How can a small protein grip a row of β-strands that mixes greasy side chains with charged ones? It has to cover valines and isoleucines without burying a charge that has no partner. That is the problem posed by NapD, a chaperone from Aggregatibacter segnis.

Target sequence: MNETEVLTMEEAKDWHVVGLVVQGKPQKIPAIRTALLAIPNTEVPTFDEKIGKIVAVMQSHDQHILLNNMESVKDIDGVITVSLIYHQQDEQSE

Starting binder: SKKLSKKERRILLKKLVIEITFIYIYFGEEFVKKNLPNLYNGSFAEKDGKLYLPDGNGKIIDFEEKFDKLAKDKKELRKKFRKAMKAV

In silico complex, binder last:
């Protein structure tokens, strides 16, 4: 049986979290933040309009979902760059 | 002593990722590599219900304490950091 049961993020065997720096036009930072928060499992702990940067955190139980969500950030209006700063995995063996 | 559940560990790992990203944005990659040299090669450690990352000499890092020392002369940056960690 290869059915994937829907598990909570806290209970999944595999789990990933990434820290992203999103660089954008200063005037667009509030709108970019709103668009980021619409992405599943994405949080914005802080941002800085003066330097045009947002700290975004994404988590996922599936690395392919995570990669797709990260790629979608590049399409947000006003985003100049998206940088992956740190990736942490927590996988339960056996 | 307390052992972390999977849920608790992942919440703390998320906080560590936020801390690292925050340090990166304001201090840059060279600063991170110098002060946290095992960040990309080390493993987290669990002690007394807390997670720590090695600091390059086999020591466990309490990121909150280390950040306060690194940013001691930047009161507004410390305030912003604390607010970010509470938003988790």
């Amino acid at each position: 049986m290869n059915e994937t049961e829907v598990l909570t993020m806290e209970e999944a065997k595999d789990w990933h979290v990434v820290g992203l720096v999103v660089q954008g036009k200063p005037q667009k930072i509030p709108a970019i933040r709103t668009a980021l928060l619409a992405i599943p499992n994405t949080e914005v702990p802080t941002f800085d309009e003066k330097i045009g940067k947002i700290v975004a955190v994404m988590q996922s139980h599936d690395q392919h979902i995570l990669l797709n969500n990260m790629e979608s950030v590049k399409d947000i209006d006003g985003v100049i760059t998206v940088s992956l700063i740190y990736h942490q995995q927590d996988e339960q063996s056996e | 002593s307390k052992k972390l559940s999977k849920k608790e560990r992942r919440i703390l790992l998320k906080k560590l990722v936020i801390e690292i990203t925050f340090i990166y944005i304001y201090f840059g990659e060279e600063f991170v590599k110098k002060n946290l040299p095992n960040l990309y090669n080390g493993s987290f450690a669990e002690k007394d219900g807390k997670l720590y990352l090695p600091d390059g000499n086999g020591k466990i890092i309490d990121f909150e304490e280390k950040f306060d020392k690194l940013a001691k002369d930047k009161k507004e940056l410390r305030k912003k950091f604390r607010k970010a960690m509470k938003a988790v």

Every structure and every shift in binding here is computed, not measured.

The binder lays its first helix across the target's strands, with basic residues near target D90 and E43 and mostly nonpolar ones over target V17, V55, I85 and Y86. Each step makes changes to the template, the best binder so far.

Problem: What follows from I25->M, N38->F and A84->V?

Solution: The design comes out ahead in the prediction and becomes the template. In the first helix, M25 keeps target K53 and V55 and trades I51 for V21 and I54, perhaps because a flexible, unbranched chain fits the strands better. Binder V84 touches target P45 and T46 as alanine did, and position 38 has no lasting contact either way. No one change can claim the credit.

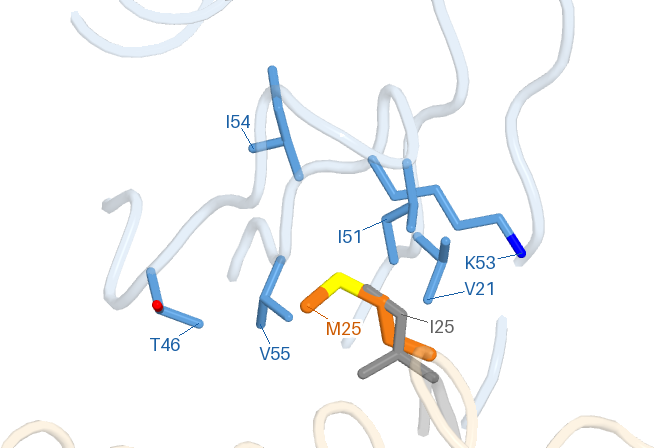
I25->M near target V21, K53, I54 and V55, with the old side chain gray, the new one orange and target residues blue. Dashes in these pictures mark polar contacts in a single prediction; the text goes by what most predictions agree on, which may be fewer bonds.

Problem: How do T21->P and M25->L fare?

Solution: The pair is predicted to diminish binding. Binder P21 loses target L20, while L25 returns to target I51 and gives up V21, I54 and V55. Proline lacks the backbone NH that a helix needs, so distortion may add to the lost packing.

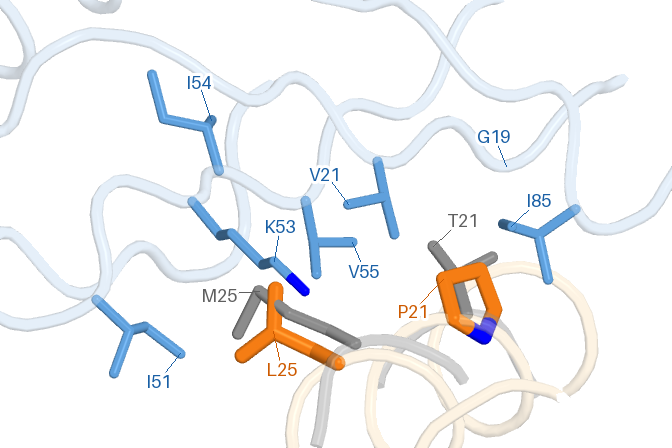
T21->P and M25->L near target G19, V21, K53, V55 and I85.

Problem: What does L39->V do in the third helix?

Solution: It scores level with the template, which stays. Valine still rests against target Y86 but loses the backbone hydrogen bond to it. New contacts elsewhere, including binder L16 on that ring, may compensate.

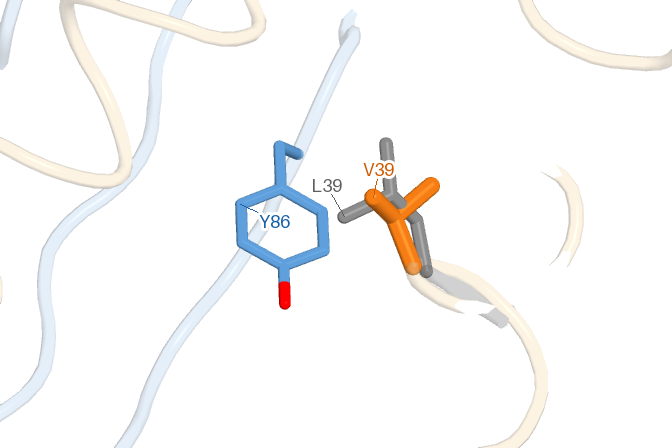
L39->V beside target Y86.

Problem: What about T21->D, F44->H and K80->S?

Solution: This design is less likely to bind, by the model. Binder D21 gains a hydrogen bond to the backbone of target L20, and H44 gains one to target Q88. But D21 puts a charge among target V21, V55 and I85, where shedding water is probably costly. Binder S80 also forfeits lysine's salt bridge to target D48 and its hydrogen bond to the F47 backbone.

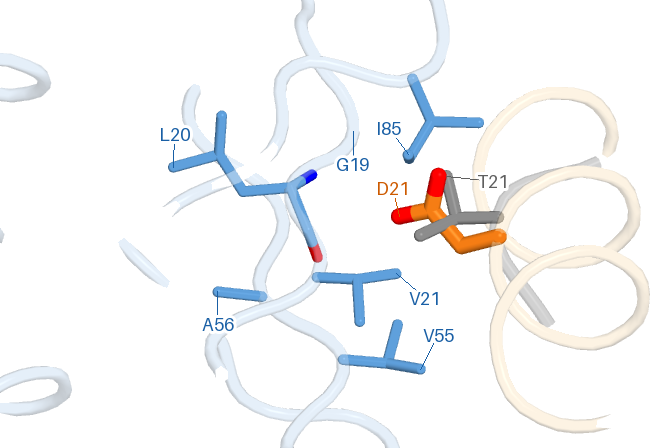
T21->D among target G19, L20, V21, V55 and I85.

Problem: Where do R9->E, R10->A and Y24->L lead?

Solution: They lead to a predicted loss. Both arginines' salt bridges to target D90 vanish, along with binder R10's hydrogen bonds to the target backbone and most of its contact with W15. Binder L24 keeps target I85 and adds V21, so stripping positive charge from beside an aspartate is the likelier cause.

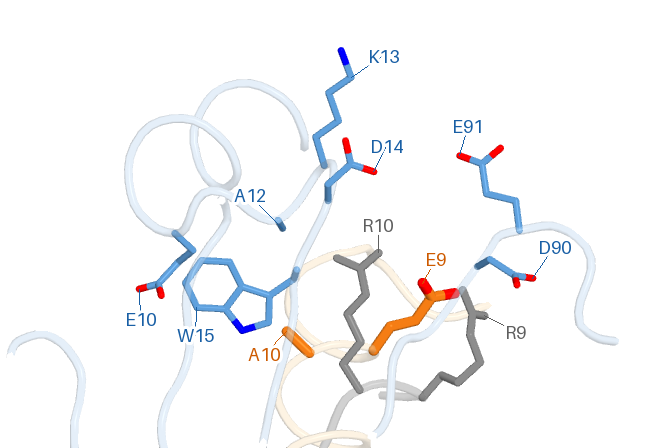
R9->E and R10->A near target A12, W15 and D90.

Problem: What happens with I20->M alone?

Solution: Predicted binding holds steady, and the template is unchanged. Methionine keeps target Y86 and reaches I85 too, so an extra nonpolar contact need not bring a gain.

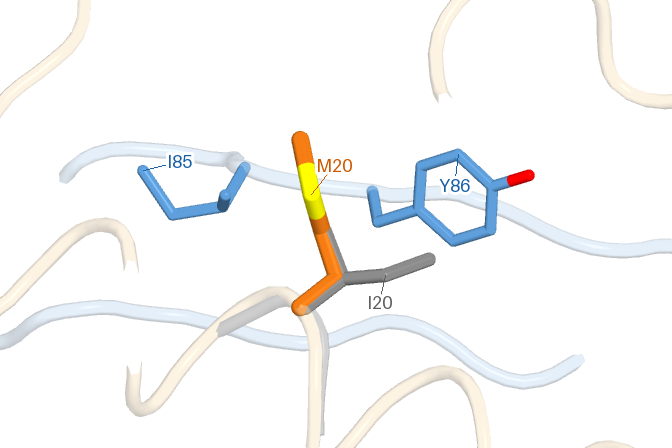
I20->M beside target I85 and Y86.

Problem: How does the model receive Y24->F, M25->A and F38->G?

Solution: It sees no real difference, so the template stays. Binder F24 touches target I85 without tyrosine's hydroxyl, and position 38 remains out of contact. Binder A25 packs against only target V21, though its backbone hydrogen-bonds to K53. Methionine's wider reach seems dispensable, at least in this combination.

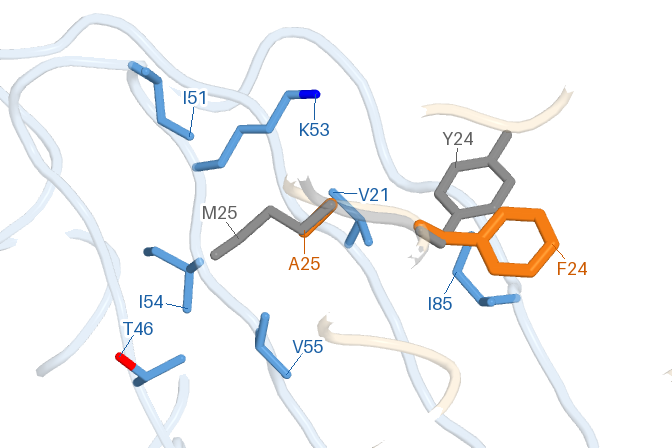
Y24->F and M25->A near target V21, K53, V55 and I85.

Problem: What is the effect of Y24->G with K66->L?

Solution: They are predicted to boost binding, and both enter the template. Binder G24 only grazes target V21 and I85, and position 66, in the fourth helix, has no stable contact before or after. Meanwhile binder E29 settles against target I85, and the M25 backbone bonds to target K53. Removing the ring may let the surfaces close up, though L66 could contribute through the fold.

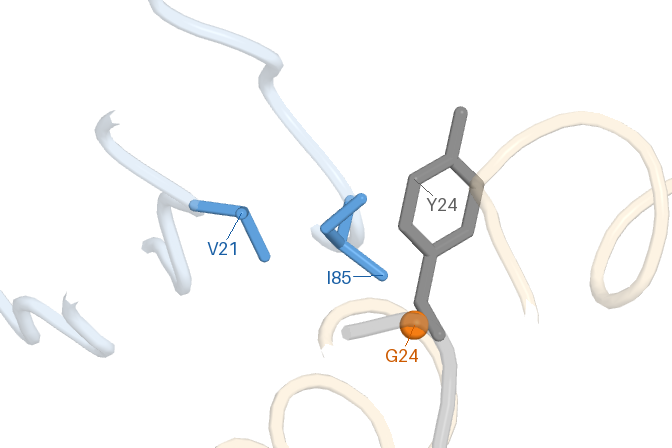
Y24->G near target V21 and I85.

Problem: What does P54->I do in the binder's second strand?

Solution: It scores above the template and replaces it. Neither residue holds onto the target, and a little packing is lost elsewhere, so contacts do not explain this. Isoleucine generally suits a strand better than proline and may steady the fold.

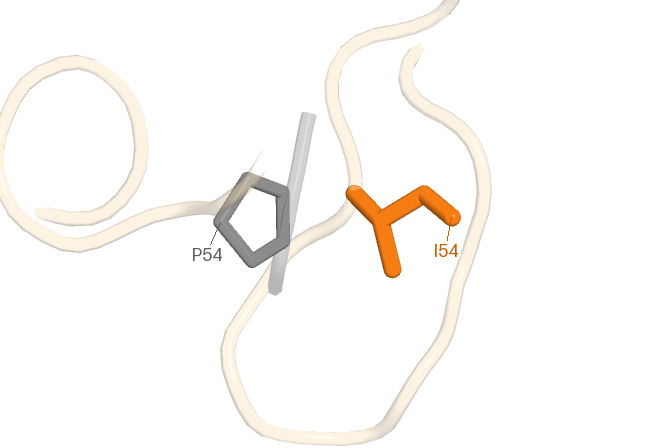
P54->I, with no target residue near enough to draw.

Problem: What do K7->R, L39->V and V84->I bring?

Solution: The design comes out behind in the prediction. Yet binder R7 adds a salt bridge to target E10, V39 keeps the backbone bond to target Y86, and I84 still touches target T46. Binder Y40 does lose its packing on target Y86, but the cause remains unclear.

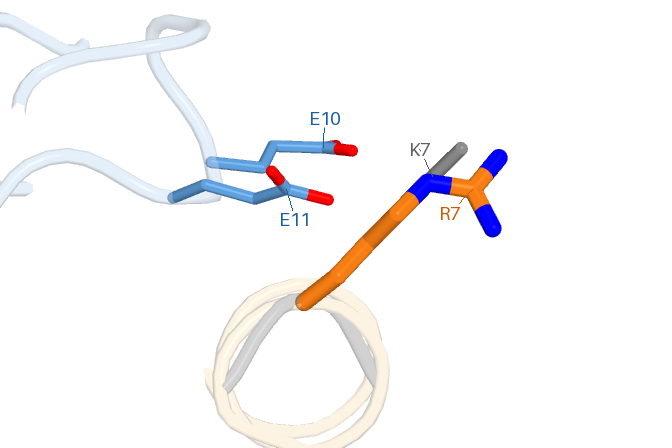
K7->R beside target E10 and E11.

Problem: What about I23->T and K69->E?

Solution: The prediction is about even, and neither is kept. These positions, in the first and fourth helices, have no regular contact with the target, which may be why added polarity and a reversed charge matter little.

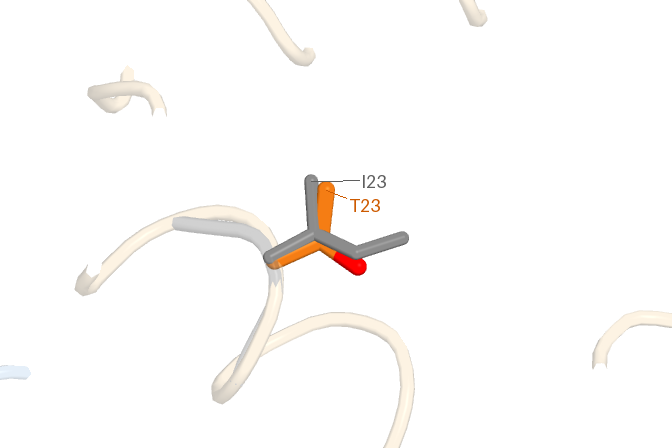
I23->T, with no target residue within drawing range.

Problem: How do I18->Y, E29->H and Y40->I turn out?

Solution: The result is a large predicted loss. Binder Y18 spreads from target P45 onto T46 and V55, and H29 bonds to the target L84 backbone. However, binder I40 abandons tyrosine's hydrogen bond to the target I85 backbone and its packing on Y86. Binder K80 and V84 also lose contacts around target T46 and F47, suggesting that the bulky Y18 crowds that loop.

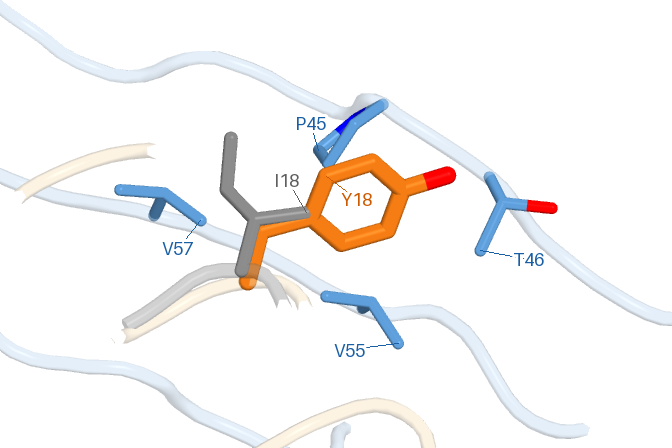
I18->Y near target P45, T46, V55 and V57.

Problem: What follows from E19->Q and L53->P?

Solution: The design scores below the template. Neither position engages the target, so the interface offers no explanation. Proline may disrupt the binder's second strand, which would fit the predicted gain from removing one next door.

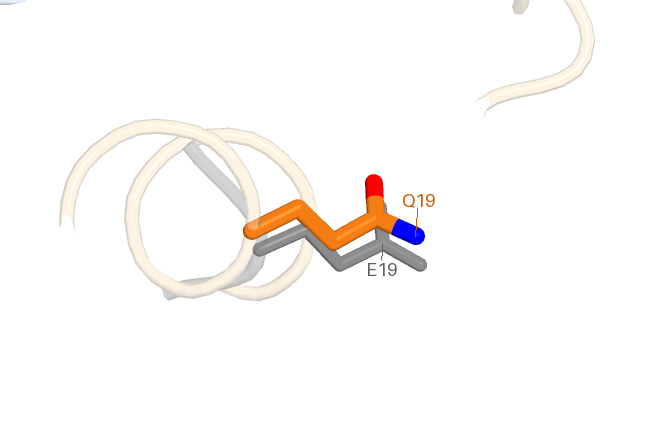
E19->Q, with no target residue close enough to show.

Problem: What happens with V17->K, T21->F and M25->L?

Solution: The design is far less likely to bind, by the model, which cannot place it on the target with confidence. In the template, binder V17 lies on target V17 and Y86, while T21 fits against target G19, L20, V55 and I85. A charge at the first site and a large ring at the second plausibly spoil the fit, but there are no reliable new contacts to check.

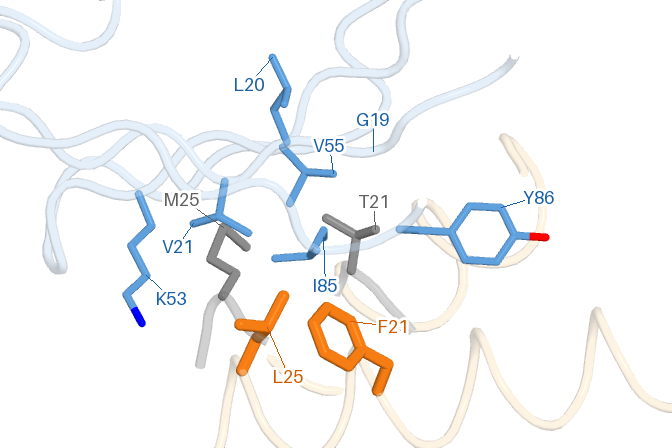
T21->F and M25->L near target G19, V21, V55 and I85.

Problem: What do S43->A and K75->P do?

Solution: They leave predicted binding much as it was and are not kept. These sites, in the first strand and fifth helix, make no sustained target contact. Evidently the model tolerates proline in some places.

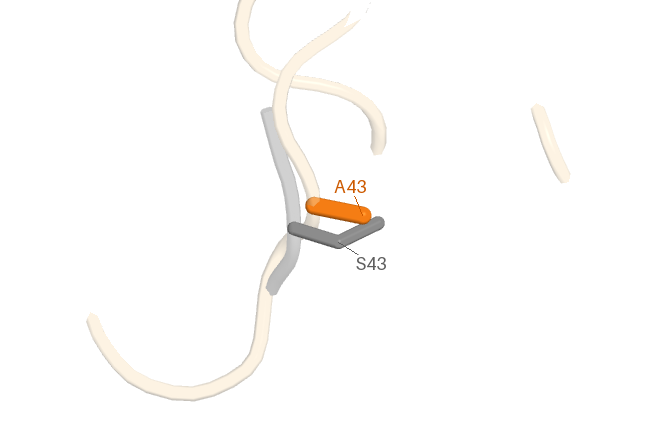
S43->A, with no target residue nearby to draw.

Problem: Where do R9->Y, E29->D and F44->Y leave the design?

Solution: They leave it behind the template in the prediction. Binder Y44 adds hydrogen bonds to target Y86 and Q88, and D29 still touches target I85. Binder Y9 meets target D90 but cannot form arginine's salt bridge, and L13 loses D90 too. That weakened charge pairing may outweigh the new bonds.

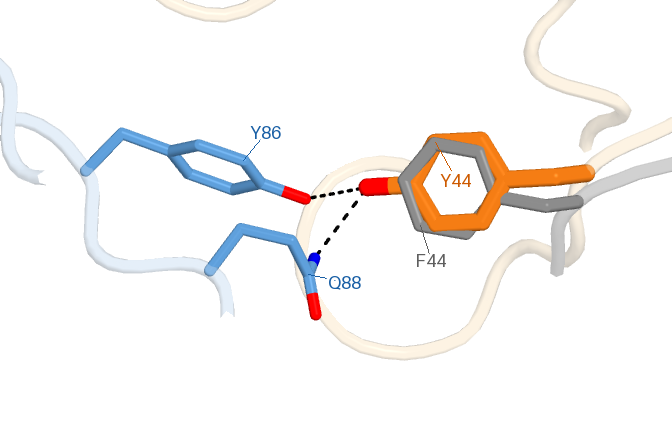
F44->Y beside target Y86 and Q88.

Problem: How does T21->P fare alongside E29->Y?

Solution: The pair is predicted to diminish binding sharply. Binder P21 keeps target G19 and V55 but loses L20 and I85, while Y29 moves from target I85 to L84. Both thus let go of I85, and proline may again bend the main helix.

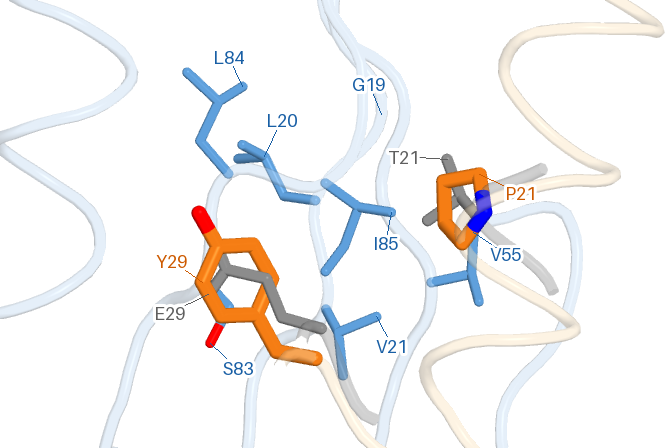
T21->P and E29->Y near target G19, V55, L84 and I85.

The best design overall is the template left by P54->I, which also carries Y24->G, I25->M, N38->F, K66->L and A84->V. It scores far above the start, with a confidently modelled interface.

Final binder: SKKLSKKERRILLKKLVIEITFIGMYFGEEFVKKNLPFLYNGSFAEKDGKLYLIDGNGKIIDFEELFDKLAKDKKELRKKFRKVMKAV

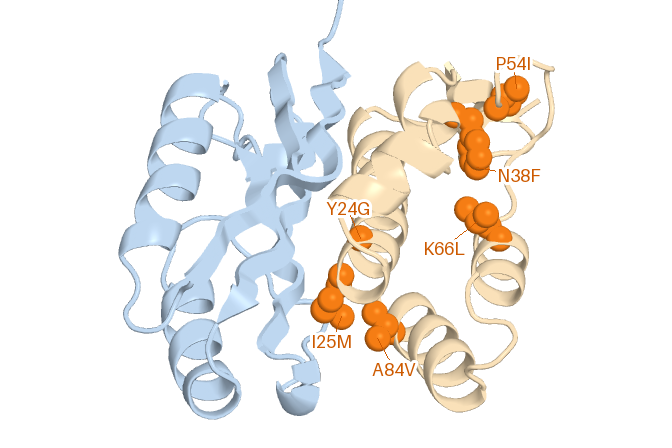
The final complex, with the target pale blue, the binder pale orange and side chains that differ from the start as orange spheres.

So what does NapD want? The predictions favor an unbroken helix with arginines at binder positions 9 and 10 for target D90, and lysine at 14 for target E43. Over the strands they favor nonpolar L13, V17 and I18 and a compact, uncharged T21. Methionine serves at 25, though alanine is tolerated, and position 24 needs no large side chain. Beyond that helix, the best design keeps E29 and Y40 at target I85 and Y86, and K80 and V84 at the loop around target T46. A strand-forming residue is favored at binder 54.

The predictions argue against charge at binder 17 or 21, large rings at 18 or 21, and proline at 21 or in the second strand, although these changes all come in groups, so each verdict is an inference. They also warn that a new hydrogen bond or salt bridge is no guarantee of a predicted gain.